# Fitting an antibody to a bacterial DUF427 protein

The surface this antibody covers runs from a strand of the target, across short helical turns, to a neighbouring pair of strands. It offers acidic side chains, exposed backbone for hydrogen bonding, and proline and tyrosine rings for nonpolar packing. The target is a bacterial DUF427 domain-containing protein, and the binder is an antibody Fv.

Target sequence: MATARWNGEIIAESDDTRIVEGNHYFPIESVSPDYLRPSETTTVCSWKGTASYYTLHVGGEDNPDAAWYYADPKPEAAQIKGYVAFWKGVEVTG

Starting design: VH: QVQLVQSGAEVKKPGASVKVSCKAFGYRFSLFAMHWVRQAPGQGLEWVGWIGRSGGLTNYAQKFQGRVTMTRDTSISTAYMELSRLRSDDTAVYYCARLLAWPYYKVIWGQGTMVTVSS VL: DIQMTQSPSSVSASVGDRVTIACRASESVDGYLNWYQQRPGKAPQLLIYAADNLESGVPSRFSGSGSGTDFTLTINSLQPEDFATYYCQQSRDAPYTFGGGTKLEIK

Predicted starting complex, target first:
């Protein structure tokens, strides 16, 4: 069981995460949608493809771009298509 | 099928408390916050508050601060709203609802619980 | 708290008319504005989320527009089933306040 926590709340919790480069990637259906806000930020990874981001909104506070995912990953990262990973002070355990 | 089923109507005297239950069916209860909204007879919708998915985070509209308590029990997929020191102007239908589940989850309302406060 | 002001409070219209309902927030809610329809004795139903996105199953005669503080729900070519009360709700930040409602009545 992996769990992502931020600002007093559980953001995601799943037994089915994928670990890539030390990051837990959570299935989107395990992520609480109440805490996700859209972001226009993208970045490029040479072997995974283009990452898109969410801002986390919890308890009246924003954590900009604290979640990322690959909507259309390159073939070598197909296992994490649409899965969500967290950083920027989000506590991930498990 | 996804639904929220609330406890039955209540008649209370001023100064009493009421606790309304809301049981979820057909979806992962522990994934979502729960909102409570009330509507006095002939009046508009009024947001009362919400409780986060873990039950540790709550937010209440200012007029209910100190009188409302929201809790949840994930083991039975049930949320609760308790309103204390009832007044006649607390007479309303109280709804639980899964709101604001961006962008892939439908809004779901309970059937409503009528709470009548009269002497 | 973000105050939501809805106008008009009621409107009388005929089948086939175009109706516009306004919603104003006391501070910016960006695009986080939802519209609900409520028929008498029923729970509200979502029509539009995030200012201008039509909920699945809602007829295309409904549309939303606006951002920041000023938002509009438009109903083109009213049908008999559209006579109901309409509410806006901001979803930017808790408390997630509703507008006062607009009752749409048959003329």

The structures and binding outcomes described here are all computed, not measured. Binder residues are marked HC (heavy chain) or LC (light chain), and unmarked residues belong to the target. Numbering is sequential along each chain and follows no antibody scheme. Each trial modifies the template, the best design so far.

## Trial 1: HC Leu31→Trp

HC Leu31→Trp gives a far poorer predicted binder, and the starting design remains the template. The leucine, in CDR-H1, lies against Ser30, Val31, Ser32 and Pro33, and its backbone hydrogen-bonds to Ser32. With tryptophan, no reliable binding arrangement emerges. The indole is probably too large for a site so close to the target's backbone.

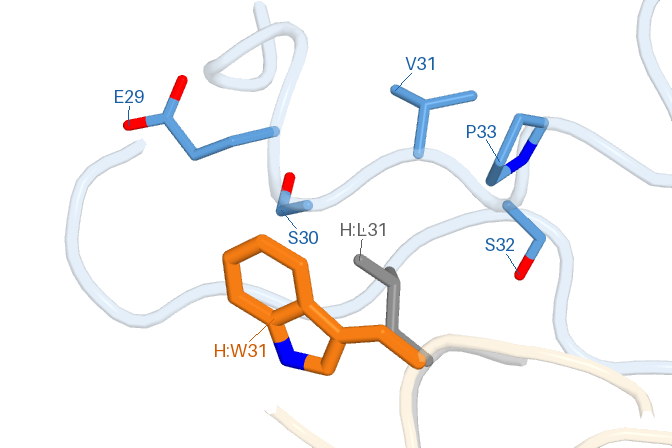
HC Leu31→Trp beside Ser30, Ser32 and Pro33, with the old side chain gray, the new one orange and target residues blue. In every panel, a dashed line is a polar contact in that particular model; the text counts only contacts that most of the models share.

## Trial 2: HC Leu57→Lys

With HC Leu57→Lys in CDR-H2, the antibody is a much poorer predicted binder, so leucine stays. It only grazes Gly8, Glu9, Val58 and Gly59, yet the lysine variant cannot be placed with confidence. Such light contacts do not explain the loss. A nearby glutamate is no guarantee that a positive charge will help.

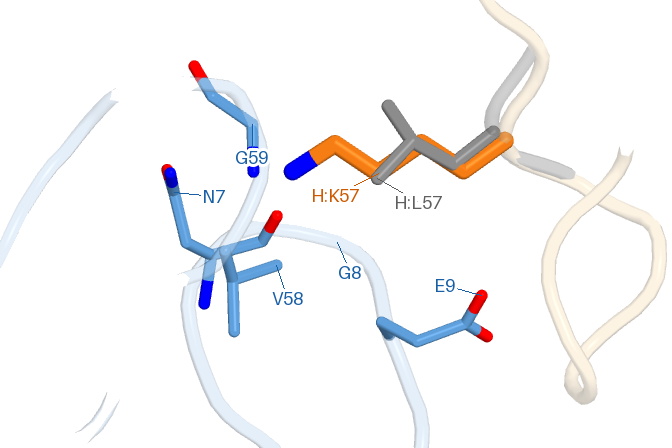
HC Leu57→Lys, overlaid on the template's pose, near Gly8, Glu9, Val58 and Gly59.

## Trial 3: HC Leu31→Asn and HC Ala33→Arg

Combining HC Leu31→Asn with HC Ala33→Arg makes a far poorer predicted binder, and neither is kept. In the template, the leucine supplies nonpolar packing and the alanine's backbone hydrogen-bonds to Asp34. The variant's position is uncertain. Asparagine may pack poorly, or arginine may crowd CDR-H1 away from the target, but the effects cannot be separated.

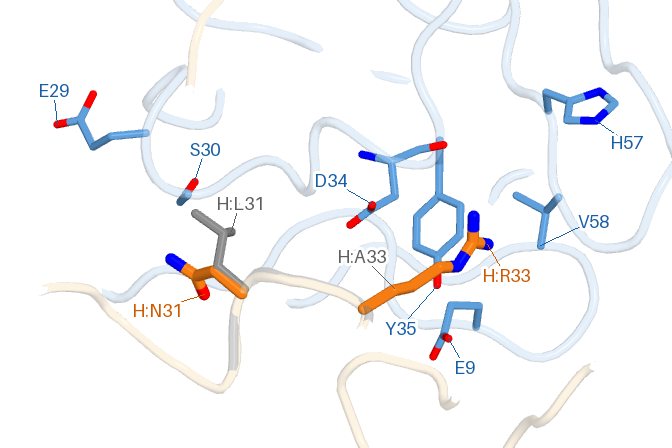
HC Leu31→Asn and HC Ala33→Arg, overlaid on the template's pose, near Ser30, Asp34 and Tyr35.

## Trial 4: HC Leu31→Tyr and HC Tyr105→Met

The variant carrying HC Leu31→Tyr and HC Tyr105→Met is a much poorer predicted binder and is set aside. Both original residues touch Pro33, from CDR-H1 and CDR-H3 respectively, and no dependable complex is predicted after the exchange. Aromatic rings pack well on proline, so losing HC Tyr105 could matter, as could the added bulk at HC 31.

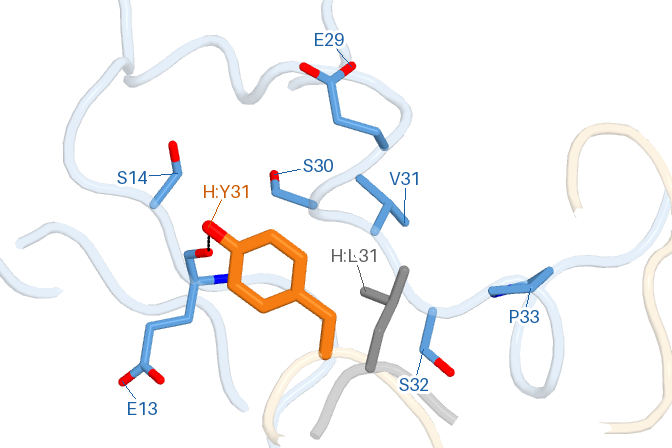
HC Leu31→Tyr beside the target stretch from Glu29 to Pro33.

## Trial 5: HC Arg28→Ile and HC Ser54→Arg

Together, HC Arg28→Ile and HC Ser54→Arg yield a far poorer predicted binder, leaving the template unchanged. HC Arg28 merely brushes Glu13, Glu29 and Ser30. HC Ser54 is more engaged, touching Ile10 and bonding to Glu9 through both backbone and side chain. The variant has no well-defined placement. A long arginine may be unable to reproduce serine's close hydrogen bonds, though either substitution could be responsible.

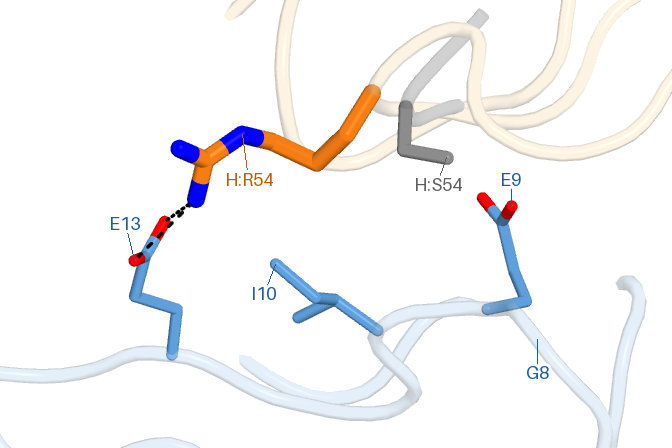
HC Ser54→Arg near Glu9 and Ile10.

## Trial 6: LC Arg92→Trp

LC Arg92→Trp, in CDR-L3, produces a poorer predicted binder and is dropped. Although close to the like-charged Arg37, the arginine forms a salt bridge with Asp62, and its backbone bonds to Arg37 and His57. Tryptophan retains only the bond to Arg37, while LC Ser91 loses its own backbone bond to that residue. The loop appears less securely anchored.

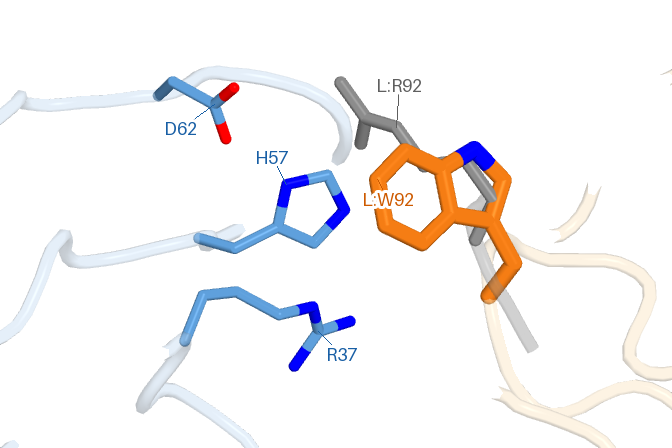
LC Arg92→Trp among Arg37, His57 and Asp62.

## Trial 7: HC Ala33→His

On its own, HC Ala33→His makes a much poorer predicted binder, so the template stands. Alanine allows a backbone hydrogen bond to Asp34, whereas histidine leaves the docking unresolved. A likely explanation is that this close approach has no room for a ring.

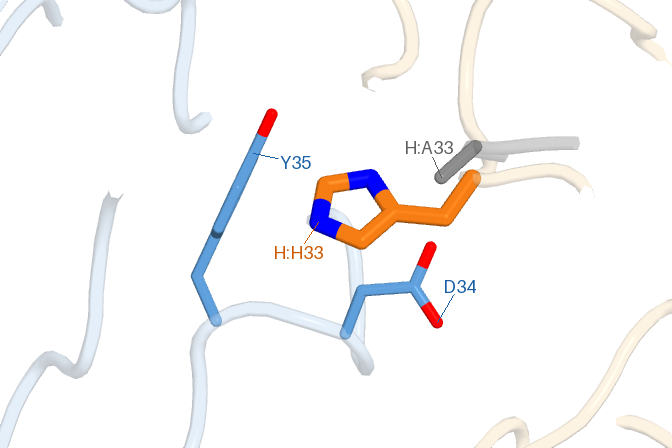
HC Ala33→His next to Asp34 and Tyr35.

## Trial 8: HC Arg28→Lys and HC Ala33→Gly

Pairing HC Arg28→Lys with HC Ala33→Gly gives a better predicted binder, which becomes the template. The lysine makes no lasting target contact, and glycine keeps the backbone bond to Asp34. Removing a methyl group may let CDR-H1 settle more comfortably. Neither residue gains a contact, however, and neither can be credited alone.

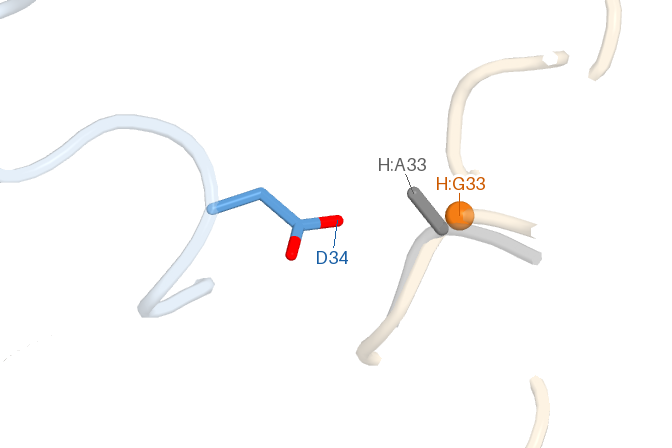
HC Ala33→Gly next to Asp34.

## Trial 9: LC Tyr32→Phe

After LC Tyr32→Phe in CDR-L1, the antibody is about as good a predicted binder as the template, which keeps its tyrosine. Either ring rests against Arg37 and Pro38, suggesting that the hydroxyl contributes little. Elsewhere, HC Arg53 loses a hydrogen bond to the Ile11 backbone without evident cost.

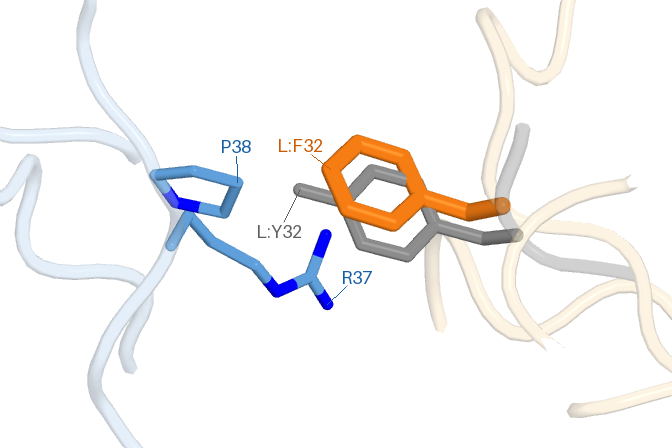
LC Tyr32→Phe beside Arg37 and Pro38.

## Trial 10: HC Leu31→Ile

HC Leu31→Ile yields a better predicted binder and is carried forward. In the current template, leucine touches Ser30 and Ser32. Isoleucine touches Ser30 and Pro33, preserving the backbone bond to Ser32. It is the same size but branches nearer the backbone, which may suit this surface.

Neighbours adjust too. HC Lys28 now bonds to the Glu29 backbone, and HC Trp50 reaches Asp34. HC Arg53 gains a hydrogen bond to Ser32, while giving up one to the Ile10 backbone and its packing against Ser32 and Tyr35.

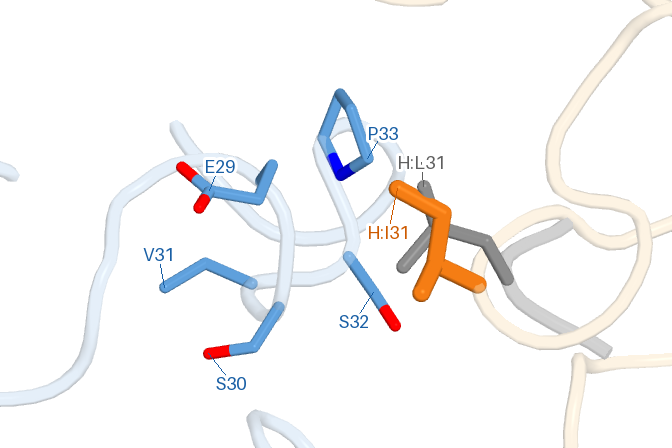
HC Leu31→Ile beside Ser30, Ser32 and Pro33.

## Trial 11: LC Arg92→Thr

The LC Arg92→Thr variant is a far poorer predicted binder and is discarded. Threonine keeps the backbone bond to His57 but loses the one to Arg37, along with arginine's side-chain interactions with His57 and Asp62. HC Trp102 also parts from Leu36 and Tyr54, and LC Tyr32 from Pro38. As with tryptophan, the loop's backbone bonding is incomplete, and here the disturbance seems to spread to both chains.

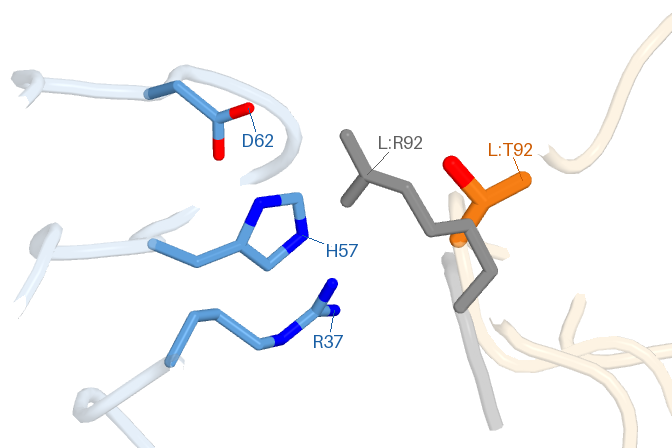
LC Arg92→Thr among Arg37, His57 and Asp62.

## Trial 12: HC Trp50→Ile and HC Leu57→Tyr

Introducing HC Trp50→Ile and HC Leu57→Tyr into CDR-H2 results in a much poorer predicted binder, and neither is retained. Tyrosine lies against Glu9 as leucine does, but isoleucine fails to replace tryptophan's contacts with Asp34 and Tyr35. The backbone bonds from LC Ser91 and LC Arg92 to Arg37 also vanish. Lost aromatic packing is a plausible cause, although the tyrosine may contribute.

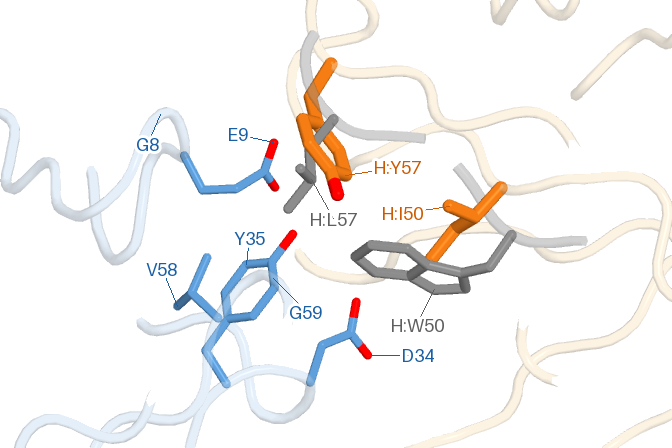
HC Trp50→Ile and HC Leu57→Tyr near Glu9, Asp34 and Tyr35.

## Trial 13: HC Gly52→Asn

HC Gly52→Asn makes the antibody a far poorer predicted binder, so glycine stays. Glycine scarcely meets Glu9 and Tyr35. Asparagine adds a hydrogen bond to Glu9, and CDR-H3 gains contacts with Ile28 and Tyr54. However, adjacent HC Arg53 loses its bonds to Glu9 and Ile11 and its packing on Ile10. The new side chain apparently displaces interactions worth more than those it brings.

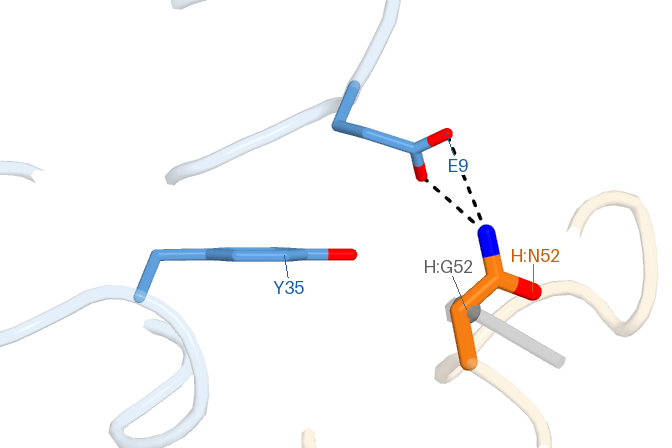
HC Gly52→Asn near Glu9 and Tyr35.

## Trial 14: HC Trp50→Phe, HC Leu100→Val and LC Arg92→Tyr

With HC Trp50→Phe, HC Leu100→Val and LC Arg92→Tyr, the design is a better predicted binder, and all three enter the template. Phenylalanine preserves aromatic packing against Asp34 and Tyr35. Valine, in CDR-H3, meets Pro33 and Asp34, whereas leucine has no consistent contact. Tyrosine keeps both backbone bonds to Arg37 and His57, giving up the Asp62 salt bridge and the side-chain bond to His57 but removing a like charge near Arg37.

Elsewhere, HC Leu57 gains contact with Tyr35 and LC Tyr32 loses Pro38. Closer central packing and reduced repulsion may both help, but their shares are unknown.

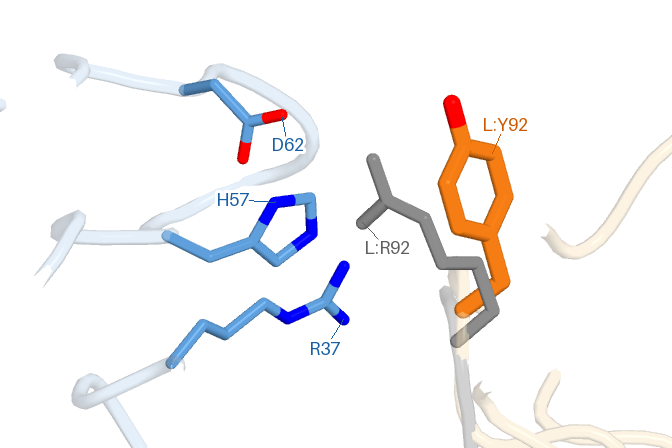
LC Arg92→Tyr among Arg37, His57 and Asp62.

## Trial 15: HC Gly33→Asn

HC Gly33→Asn gives a much poorer predicted binder and is not adopted. Asparagine keeps the backbone bond to Asp34, packs against that residue and hydrogen-bonds to Tyr35. LC Tyr32 also gains contacts with His57 and Asp62. Against this, HC Phe50 loses Asp34, HC Arg53 loses its bonds to Glu9 and Ile11, and LC Asp30 approaches the like-charged Asp62. Extra bulk at HC 33 seems to shift the whole interface.

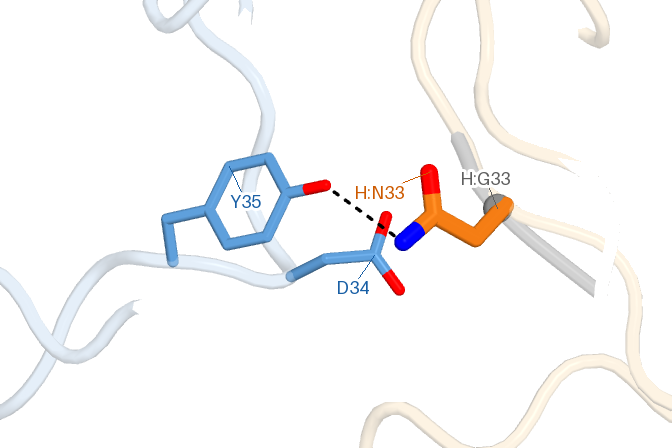
HC Gly33→Asn next to Asp34 and Tyr35.

## The final design and what this target wants

The best design comes from trial 14 and is a far better predicted binder than the start. It carries HC Arg28→Lys, HC Leu31→Ile, HC Ala33→Gly, HC Trp50→Phe, HC Leu100→Val and LC Arg92→Tyr.

Final design: VH: QVQLVQSGAEVKKPGASVKVSCKAFGYKFSIFGMHWVRQAPGQGLEWVGFIGRSGGLTNYAQKFQGRVTMTRDTSISTAYMELSRLRSDDTAVYYCARLVAWPYYKVIWGQGTMVTVSS VL: DIQMTQSPSSVSASVGDRVTIACRASESVDGYLNWYQQRPGKAPQLLIYAADNLESGVPSRFSGSGSGTDFTLTINSLQPEDFATYYCQQSYDAPYTFGGGTKLEIK

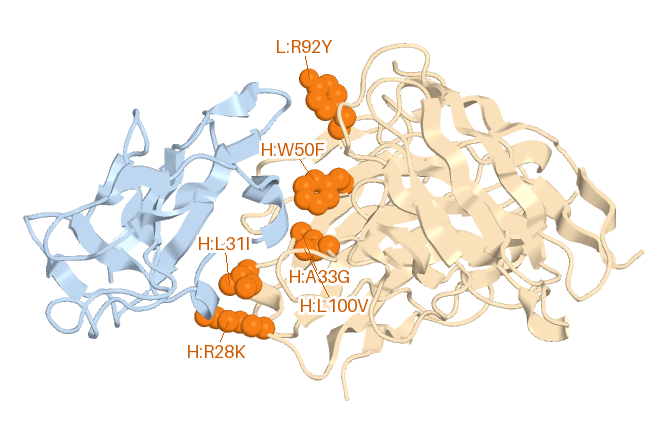
The final complex, with the target pale blue, the binder pale orange and side chains that differ from the start as orange spheres.

The predictions favor close packing around Pro33, Asp34 and Tyr35. That means a medium aliphatic residue at HC 31, preferably isoleucine, and glycine or alanine at HC 33. The best combination also has an aromatic ring at HC 50 and valine at HC 100. HC Phe32 and HC Tyr105 flank Pro33, while HC Trp102 covers Leu36 through Pro38 and Tyr54.

Hydrogen bonds secure the edges of the modelled interface. Glycine at HC 52 appears to leave room for HC Arg53 and HC Ser54 to engage the strand from Glu9 to Ile11. At LC 92, the favored designs carry arginine or tyrosine, which preserve backbone bonds to both Arg37 and His57. Tryptophan and threonine do not.

The predictions argue against large rings at HC 31, added bulk at HC 33 or HC 52, and lysine at HC 57. A new polar contact is unlikely to help if it dislodges the backbone hydrogen bonds already in place.